Scientist: The target is a TetR-family transcriptional regulator from Desulfatibacillum: MGRISLAQTRRSQIIQAFYRCVASQGLAKTSMRAIAKEAGVQPSALHHYFKDRDEMIEEMVDFYTDRFFHSFLEEMARYNDVKERLDKAAEFLFSTSMINEEATSFFYDCCAEAKNNPRVRQSLAKLFRRFRKTILEYFSGLAIQSGLSPQETQDIATLIIAVHEGIELQWHMSPEDVSLERSLLLAKRIIKTFILGQGREGLRRAV

The starting design is a 72-residue minibinder: NKEERLKERKEALQNVKIIALGDLAVIEYEYEEGKLGLPDGISEEEAKEKVKQTIEKAEKEKKEILEKYKDL

Folding the sequences together gives this model.
Amino acid sequence: MGRISLAQTRRSQIIQAFYRCVASQGLAKTSMRAIAKEAGVQPSALHHYFKDRDEMIEEMVDFYTDRFFHSFLEEMARYNDVKERLDKAAEFLFSTSMINEEATSFFYDCCAEAKNNPRVRQSLAKLFRRFRKTILEYFSGLAIQSGLSPQETQDIATLIIAVHEGIELQWHMSPEDVSLERSLLLAKRIIKTFILGQGREGLRRAV
Amino acid sequence: NKEERLKERKEALQNVKIIALGDLAVIEYEYEEGKLGLPDGISEEEAKEKVKQTIEKAEKEKKEILEKYKDL
């Protein structure tokens, strides 16, 4: 149906204008009027395609989330050996080649927005739940086999997300002080080593 | 080598188990989401069906490995 194709094209043009506004002036300072100006449309035309600003934010979160996980799942379908799957999953999750600076900047803007916006908070929670499921799928079997409890496996998923986000945050704020590549590589190595059971006896004694 | 083939069989069987454990962990997570009313959650009946399918897949793969190494 050609009318749906035209509507999808218009929605895409508006989302791209929103993306450019956020990139230039941040999410907090991006109004529906600013988006309309960037897209070359009247503000009333914007409301024809999107109910409000929150819907546009939700769609951008979904867009970046879907792109990341579509790429991940496509790559992982190539592997059936469990150590290879762990290695490739860890490589994908901690690779600098998977970092999208615009998506990262948008994510931080959404975090600030989420403090007082439950719709945005729910979108971010959905993103984190999807991330956690992925970690459970590819890491938990080896972790359990190597002696970790189901609860420890859940806690490692939290740790993996926290380490990745913390490294990116520091790099984003202080790129001169933090090597993203070296930090992610070390994080990947530590987590894989821990999951495979190597050296954990020393860590347990230190607790 | 018979020793090499015994090692290969052991690793292949472990691989099936580890993948199944990962799939079961995801099913449990999705079931807990369902109990909390979250959008991606699954019902008890959906969880039971997914567990059944996971076990059947693992058993089928196990049988294929045992047949491949039948001469051991």

How does it sit?

Colleague: All structures and binding effects here are computed, and none has been tested experimentally. The binder lays its first helix across a mostly helical site. Its Asn15, Ile18 and Ile19 gather around target Val82, while Val26 and Tyr29 rest against target Lys133 and Leu136. Binder Glu30 and Glu33 form salt bridges with Lys133, and both Glu33 and loop residue Leu38 contact target Arg129. Throughout, residues numbered 80 and above are the target's.

Scientist: Does Ile18Val + Leu36Arg give better affinity than the starting design has?

Colleague: Yes, better predicted affinity, so it becomes the incumbent, our best design so far. The smaller Val18 keeps target Val82, Gly141 and Leu142 but leaves Gln145, which now hydrogen-bonds to binder Gln14. Glu33 loses its bridge to Lys133. Position 36 has no lasting target contact before or after, though neither mutation can be credited separately.

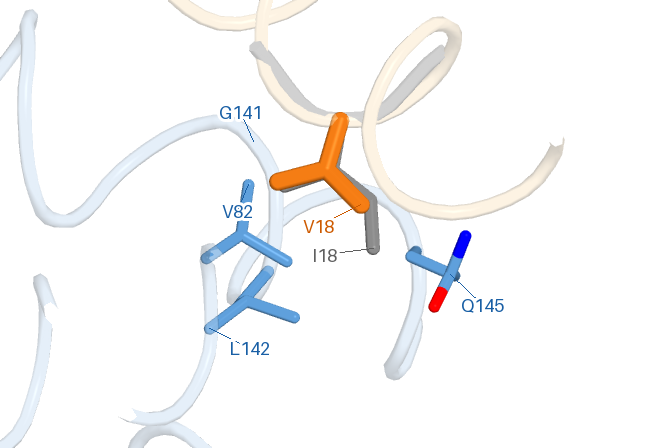
Ile18Val beside target Val82, Gly141, Leu142 and Gln145, with the old side chain gray, the new one orange and target residues blue. The close-ups each come from a single predicted structure, whose polar contacts are dashed; the text counts only contacts that most of the models share.

Scientist: Does Asn15Glu + Val18Lys reduce affinity?

Colleague: Yes, predicted affinity falls sharply, and the model cannot place the binder reliably. In the incumbent, Asn15 hydrogen-bonds to the backbone of target Val82, and Val18 sits in a nonpolar patch. Either new charge could upset that arrangement.

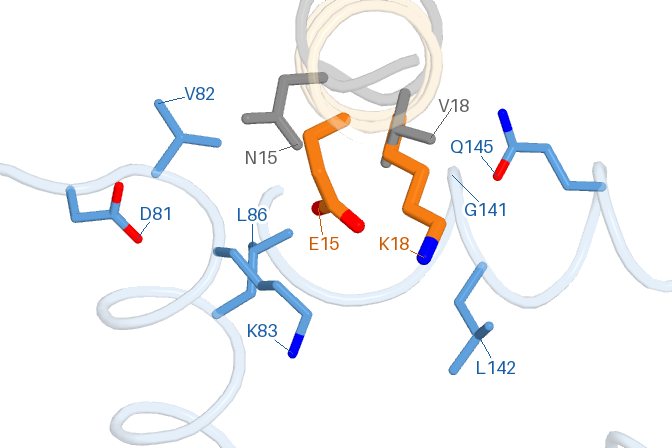
Asn15Glu + Val18Lys near target Asp81, Val82, Gly141 and Leu142.

Scientist: Is Glu30Lys + Leu38Phe deleterious to binding?

Colleague: Yes, severely so in the prediction, with no dependable binding position. Lysine replaces the acid that paired with target Lys133, which could turn attraction into repulsion. Phenylalanine also adds bulk where Leu38 rested on Arg129.

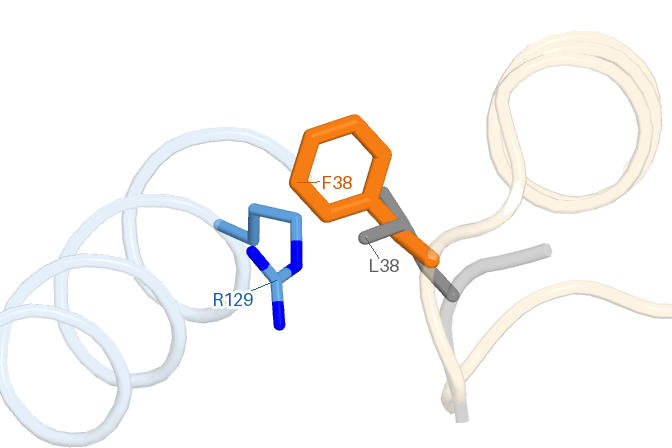
Leu38Phe near target Arg129, with the variant laid onto the earlier design's pose.

Scientist: Tell me what Gly22Leu does to affinity.

Colleague: It lowers predicted affinity greatly, leaving the docking uncertain. Gly22 only grazes target Leu136, Glu137, Ser140 and Gly141. Having no side chain probably lets the helices approach closely, and leucine may hold them apart.

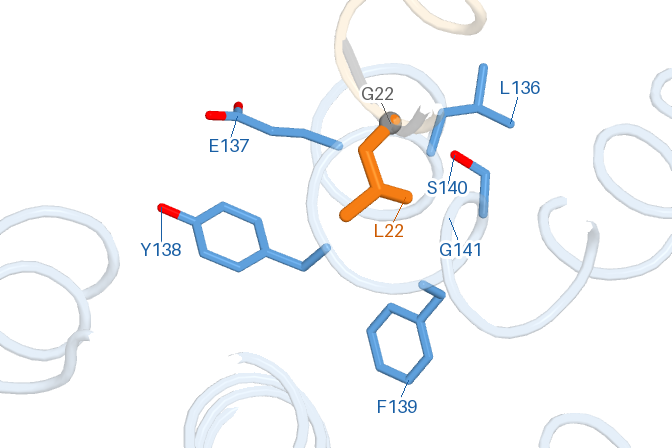
Gly22Leu near target Leu136, Glu137, Ser140 and Gly141, overlaid on the earlier pose.

Scientist: In the model, does Val18Lys alone tighten or loosen the complex?

Colleague: It loosens the modelled complex drastically, and no convincing pose emerges. So this mutation is damaging even without Asn15Glu. The likely cause is a long, charged side chain forced into valine's snug spot among target Val82, Gly141 and Leu142.

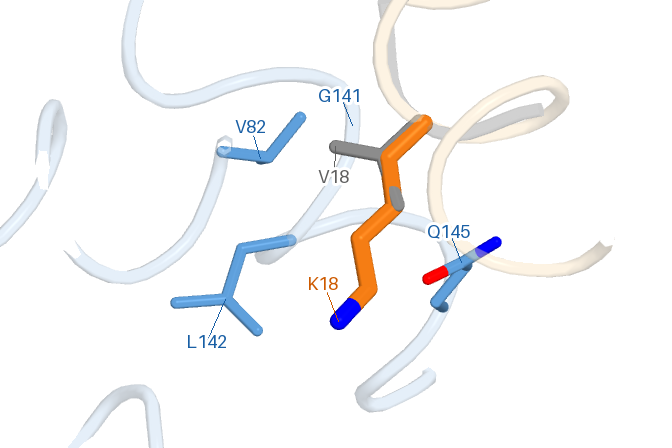
Val18Lys beside target Val82, Gly141, Leu142 and Gln145.

Scientist: Where does Tyr29Trp stand relative to the incumbent?

Colleague: Far behind in predicted binding. Tryptophan keeps target Lys133 and Leu136 but trades Arg132 for Arg129. Although binder Gln14 gains packing on Gln145, Glu30 stops packing on Lys133 and Leu38 on Arg129. The larger ring seems to crowd its neighbors out.

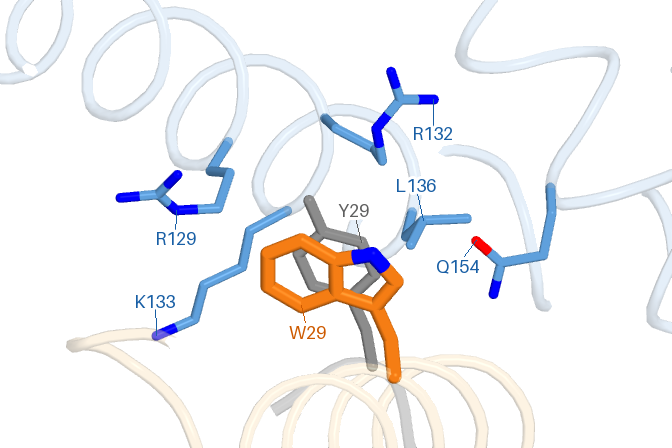
Tyr29Trp among target Arg129, Arg132, Lys133 and Leu136.

Scientist: Does Leu21Ala + Glu30Arg give better affinity than the incumbent has?

Colleague: No, much poorer predicted affinity, without a trustworthy pose. Alanine shortens a side chain that brushed target Ser140, Gly141 and Ile144, while arginine again sets a positive charge opposite Lys133. The charge reversal is suspect, but it is not isolated.

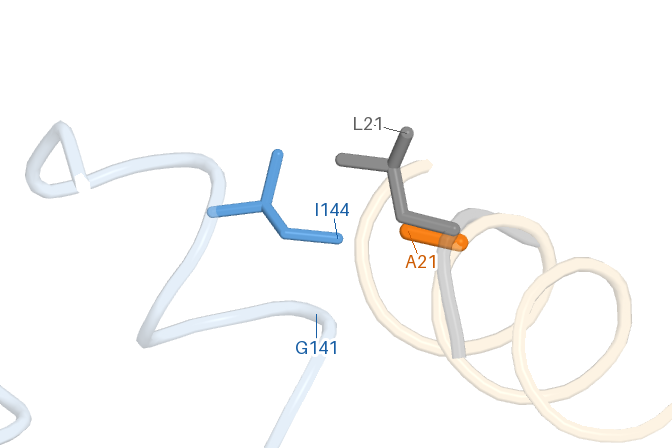
Leu21Ala near target Gly141 and Ile144, overlaid on the earlier pose.

Scientist: Does Gln14Asp + Pro39Gln + Asp40Glu reduce affinity?

Colleague: No, it raises predicted affinity, and all three mutations join the incumbent. Asp40 only skimmed target Lys126, whereas the longer Glu40 forms a salt bridge with Arg129. Binder Tyr29 gains hydrogen bonds to Arg132 and the Arg129 backbone, and Asp23 no longer lies close to the like-charged Glu137. Meanwhile, position 14 loses its hydrogen bond to Gln145, and position 39 its faint contact with Arg129. The new bridge plausibly helps, but the credit stays with the group.

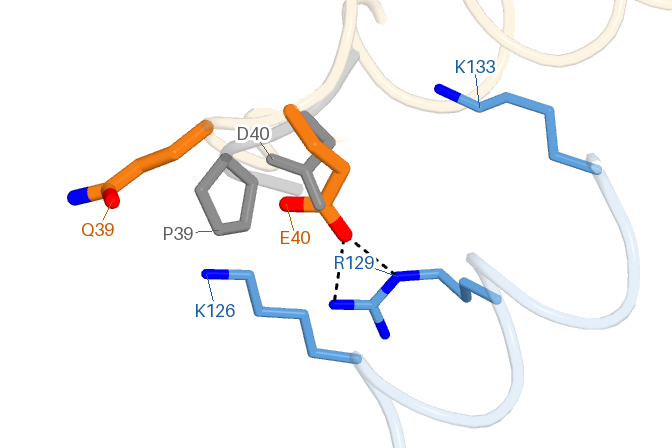
Pro39Gln + Asp40Glu near target Lys126, Arg129 and Lys133.

Scientist: Is Asn15Trp + Ile19Arg + Gly22His deleterious?

Colleague: Yes, strongly deleterious in the model, which finds no reliable placement. Asn15 bonded to the backbone of target Asn80 and Val82, Ile19 leaned on Val82, and Gly22 lay close to the opposing helix. All three replacements are larger, so crowding is plausible.

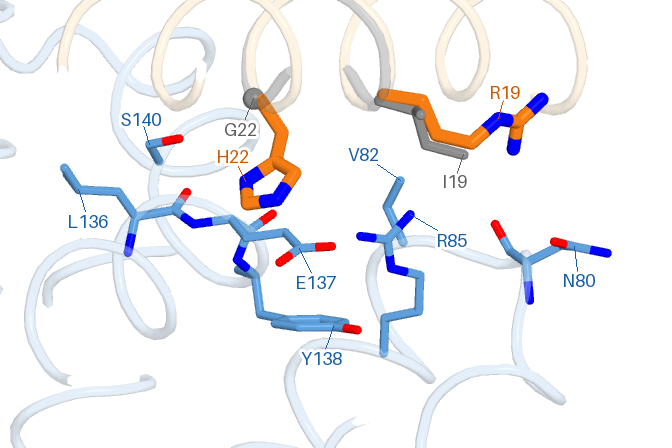
Ile19Arg + Gly22His near target Val82, Arg85, Leu136 and Ser140, overlaid on the earlier pose.

Scientist: What does Glu33Leu do to affinity?

Colleague: It raises predicted affinity, giving a new incumbent. Leucine keeps the packing against target Arg129 but gives up the salt bridge, and binder Tyr29 loses its hydrogen bond to Arg132. Arginine has a hydrocarbon stem that leucine can cover. With Glu40 already pairing with its charge, a second acid may be less useful than that cover.

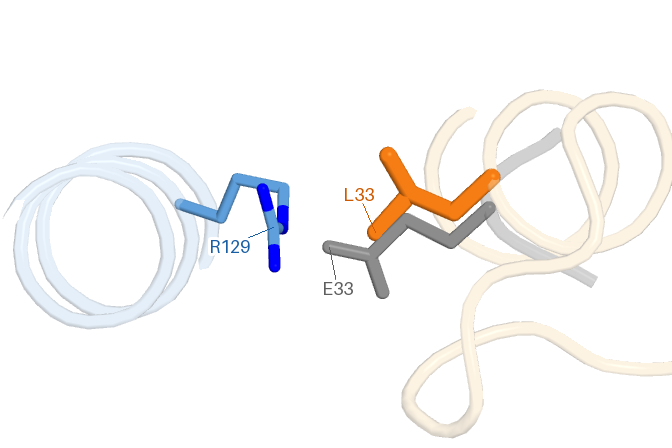
Glu33Leu beside target Arg129.

Scientist: Does Asp14Glu + Glu40Ile tighten or loosen the modelled complex?

Colleague: It loosens it considerably. In this incumbent Asp14 does hydrogen-bond to target Gln145, and Glu14 does likewise. Ile40 lies against Lys126, Arg129 and Arg130, and binder Gln39 picks up Lys126, but the bridge to Arg129 disappears. Extra packing may be a poor substitute for an acid in this basic patch, though position 14 could contribute too.

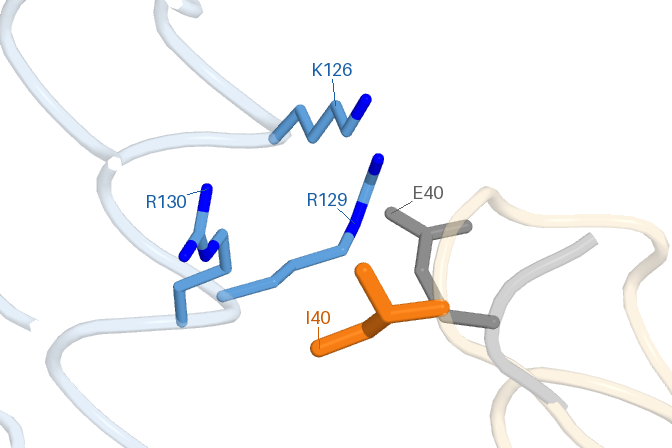
Glu40Ile near target Lys126, Arg129 and Arg130.

Scientist: Where does Leu38Asp stand against the incumbent?

Colleague: Behind it in predicted binding. Aspartate swaps packing on target Arg129 for a salt bridge. Binder Glu40 gains contact with Lys126, while Val18 loses a contact it had regained with Gln145. As at position 33, Arg129 appears to prefer a nonpolar neighbor to another acid.

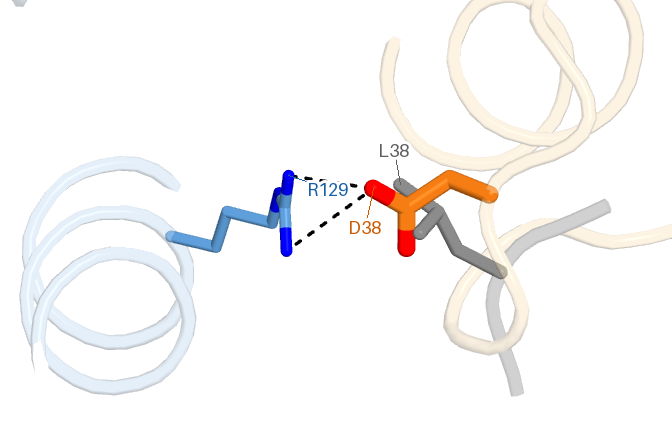
Leu38Asp beside target Arg129.

Scientist: Does Arg9Met give the binder better affinity?

Colleague: No, far poorer predicted affinity, and the pose becomes uncertain. Binder Arg9 has no persistent contact with the target, so the contacts don't explain this result.

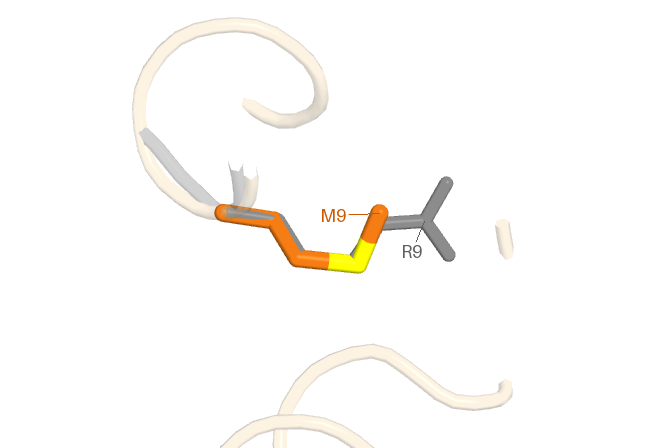
Arg9Met overlaid on the earlier pose, with no target residue close enough to be drawn.

Scientist: Does Leu21His reduce affinity?

Colleague: Yes, the predicted drop is large. Histidine still rests on target Ile144, as leucine does in the incumbent. However, binder Asp14 loses its hydrogen bond to Gln145, and Asn15 loses both its bond to the Asn80 backbone and its packing on Asp81. A flat, polar ring may seat this part of the helix less well.

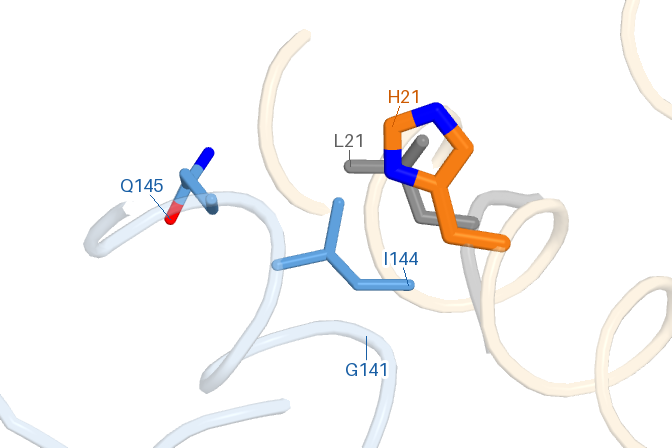
Leu21His near target Gly141, Ile144 and Gln145.

Scientist: Is Asp14Ser + Tyr29Ile deleterious?

Colleague: Yes, it is predicted to be highly deleterious, and the binder shifts. Ser14 hardly reaches target Gln145. Ile29 retains only Leu136, giving up tyrosine's packing on Arg132 and Lys133 and its bond to the Arg129 backbone. Binder Ile19 picks up Arg85, but Asn15 lets go of Asn80. Both replacements may simply be too short.

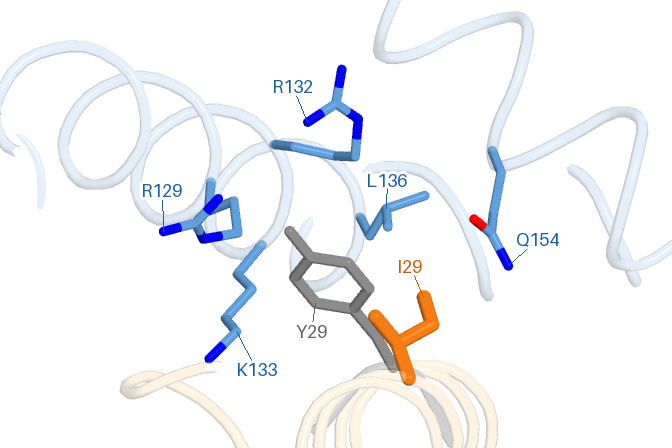
Tyr29Ile among target Arg129, Arg132, Lys133 and Leu136.

Scientist: Tell me what Asn15Ala + Gly22Glu + Glu28Trp does to affinity.

Colleague: It lowers predicted affinity steeply, with no credible docking. Alanine cannot make Asn15's side-chain hydrogen bonds, glutamate fills Gly22's narrow space near the acidic target Glu137, and tryptophan adds bulk where Glu28 skimmed Pro150. Any of these could be responsible.

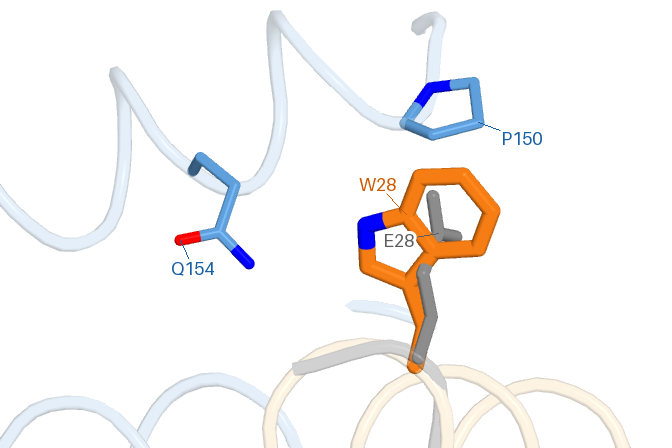
Glu28Trp near target Pro150 and Gln154, overlaid on the earlier pose.

Scientist: In the model, does Asp14Gln + Asn15His + Ile19Val tighten or loosen the complex?

Colleague: It loosens the modelled complex markedly. Gln14 loses the hydrogen bond to target Gln145, and His15 contacts Lys83 instead of bonding to the Asn80 and Val82 backbone. Val19 keeps Val82, but binder Val18 loses it. The polar anchoring at this end appears to give way, though no single mutation can be blamed.

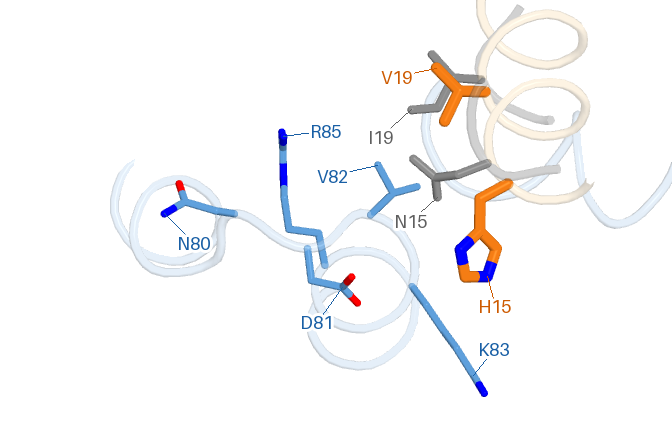
Asn15His + Ile19Val near target Asn80, Asp81, Val82 and Lys83.

Scientist: Which design is best overall?

Colleague: The one carrying Gln14Asp + Ile18Val + Glu33Leu + Leu36Arg + Pro39Gln + Asp40Glu. It is predicted to bind far better than the start, with a confidently modelled interface: NKEERLKERKEALDNVKVIALGDLAVIEYEYELGKRGLQEGISEEEAKEKVKQTIEKAEKEKKEILEKYKDL

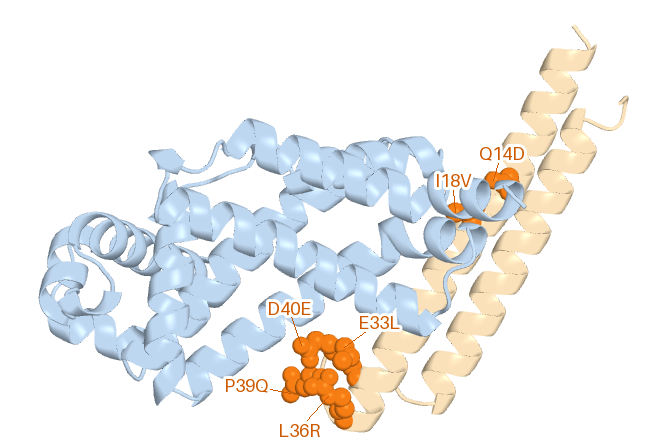
The whole final complex, with the target pale blue, the binder pale orange and side chains that differ from the start as orange spheres.

Scientist: So what does this target want from a binder?

Colleague: The predictions favor a close-fitting helix anchored at two patches. At one, binder Val18, Ile19 and Leu21 supply aliphatic packing around target Val82, Leu142 and Ile144, while Asn15 bonds to the target backbone and Asp14 to Gln145. Between the patches, Gly22 appears to allow close approach, and Val26 rests on Lys133, Leu136 and Glu137.

At the basic patch, they favor Tyr29 against target Arg132, Lys133 and Leu136, acids at binder positions 30 and 40 for Lys133 and Arg129, and leucines at 33 and 38 against Arg129. The support for Asp14, Asn15, Ile19, Glu30 and Glu40 comes from contacts and combined mutations only.

The predictions argue against lysine at 18, histidine at 21, bulk at 22, tryptophan at 29, an acid at 38 and probably a positive charge at 30. They also favor keeping binder Arg9, for reasons the interface does not reveal.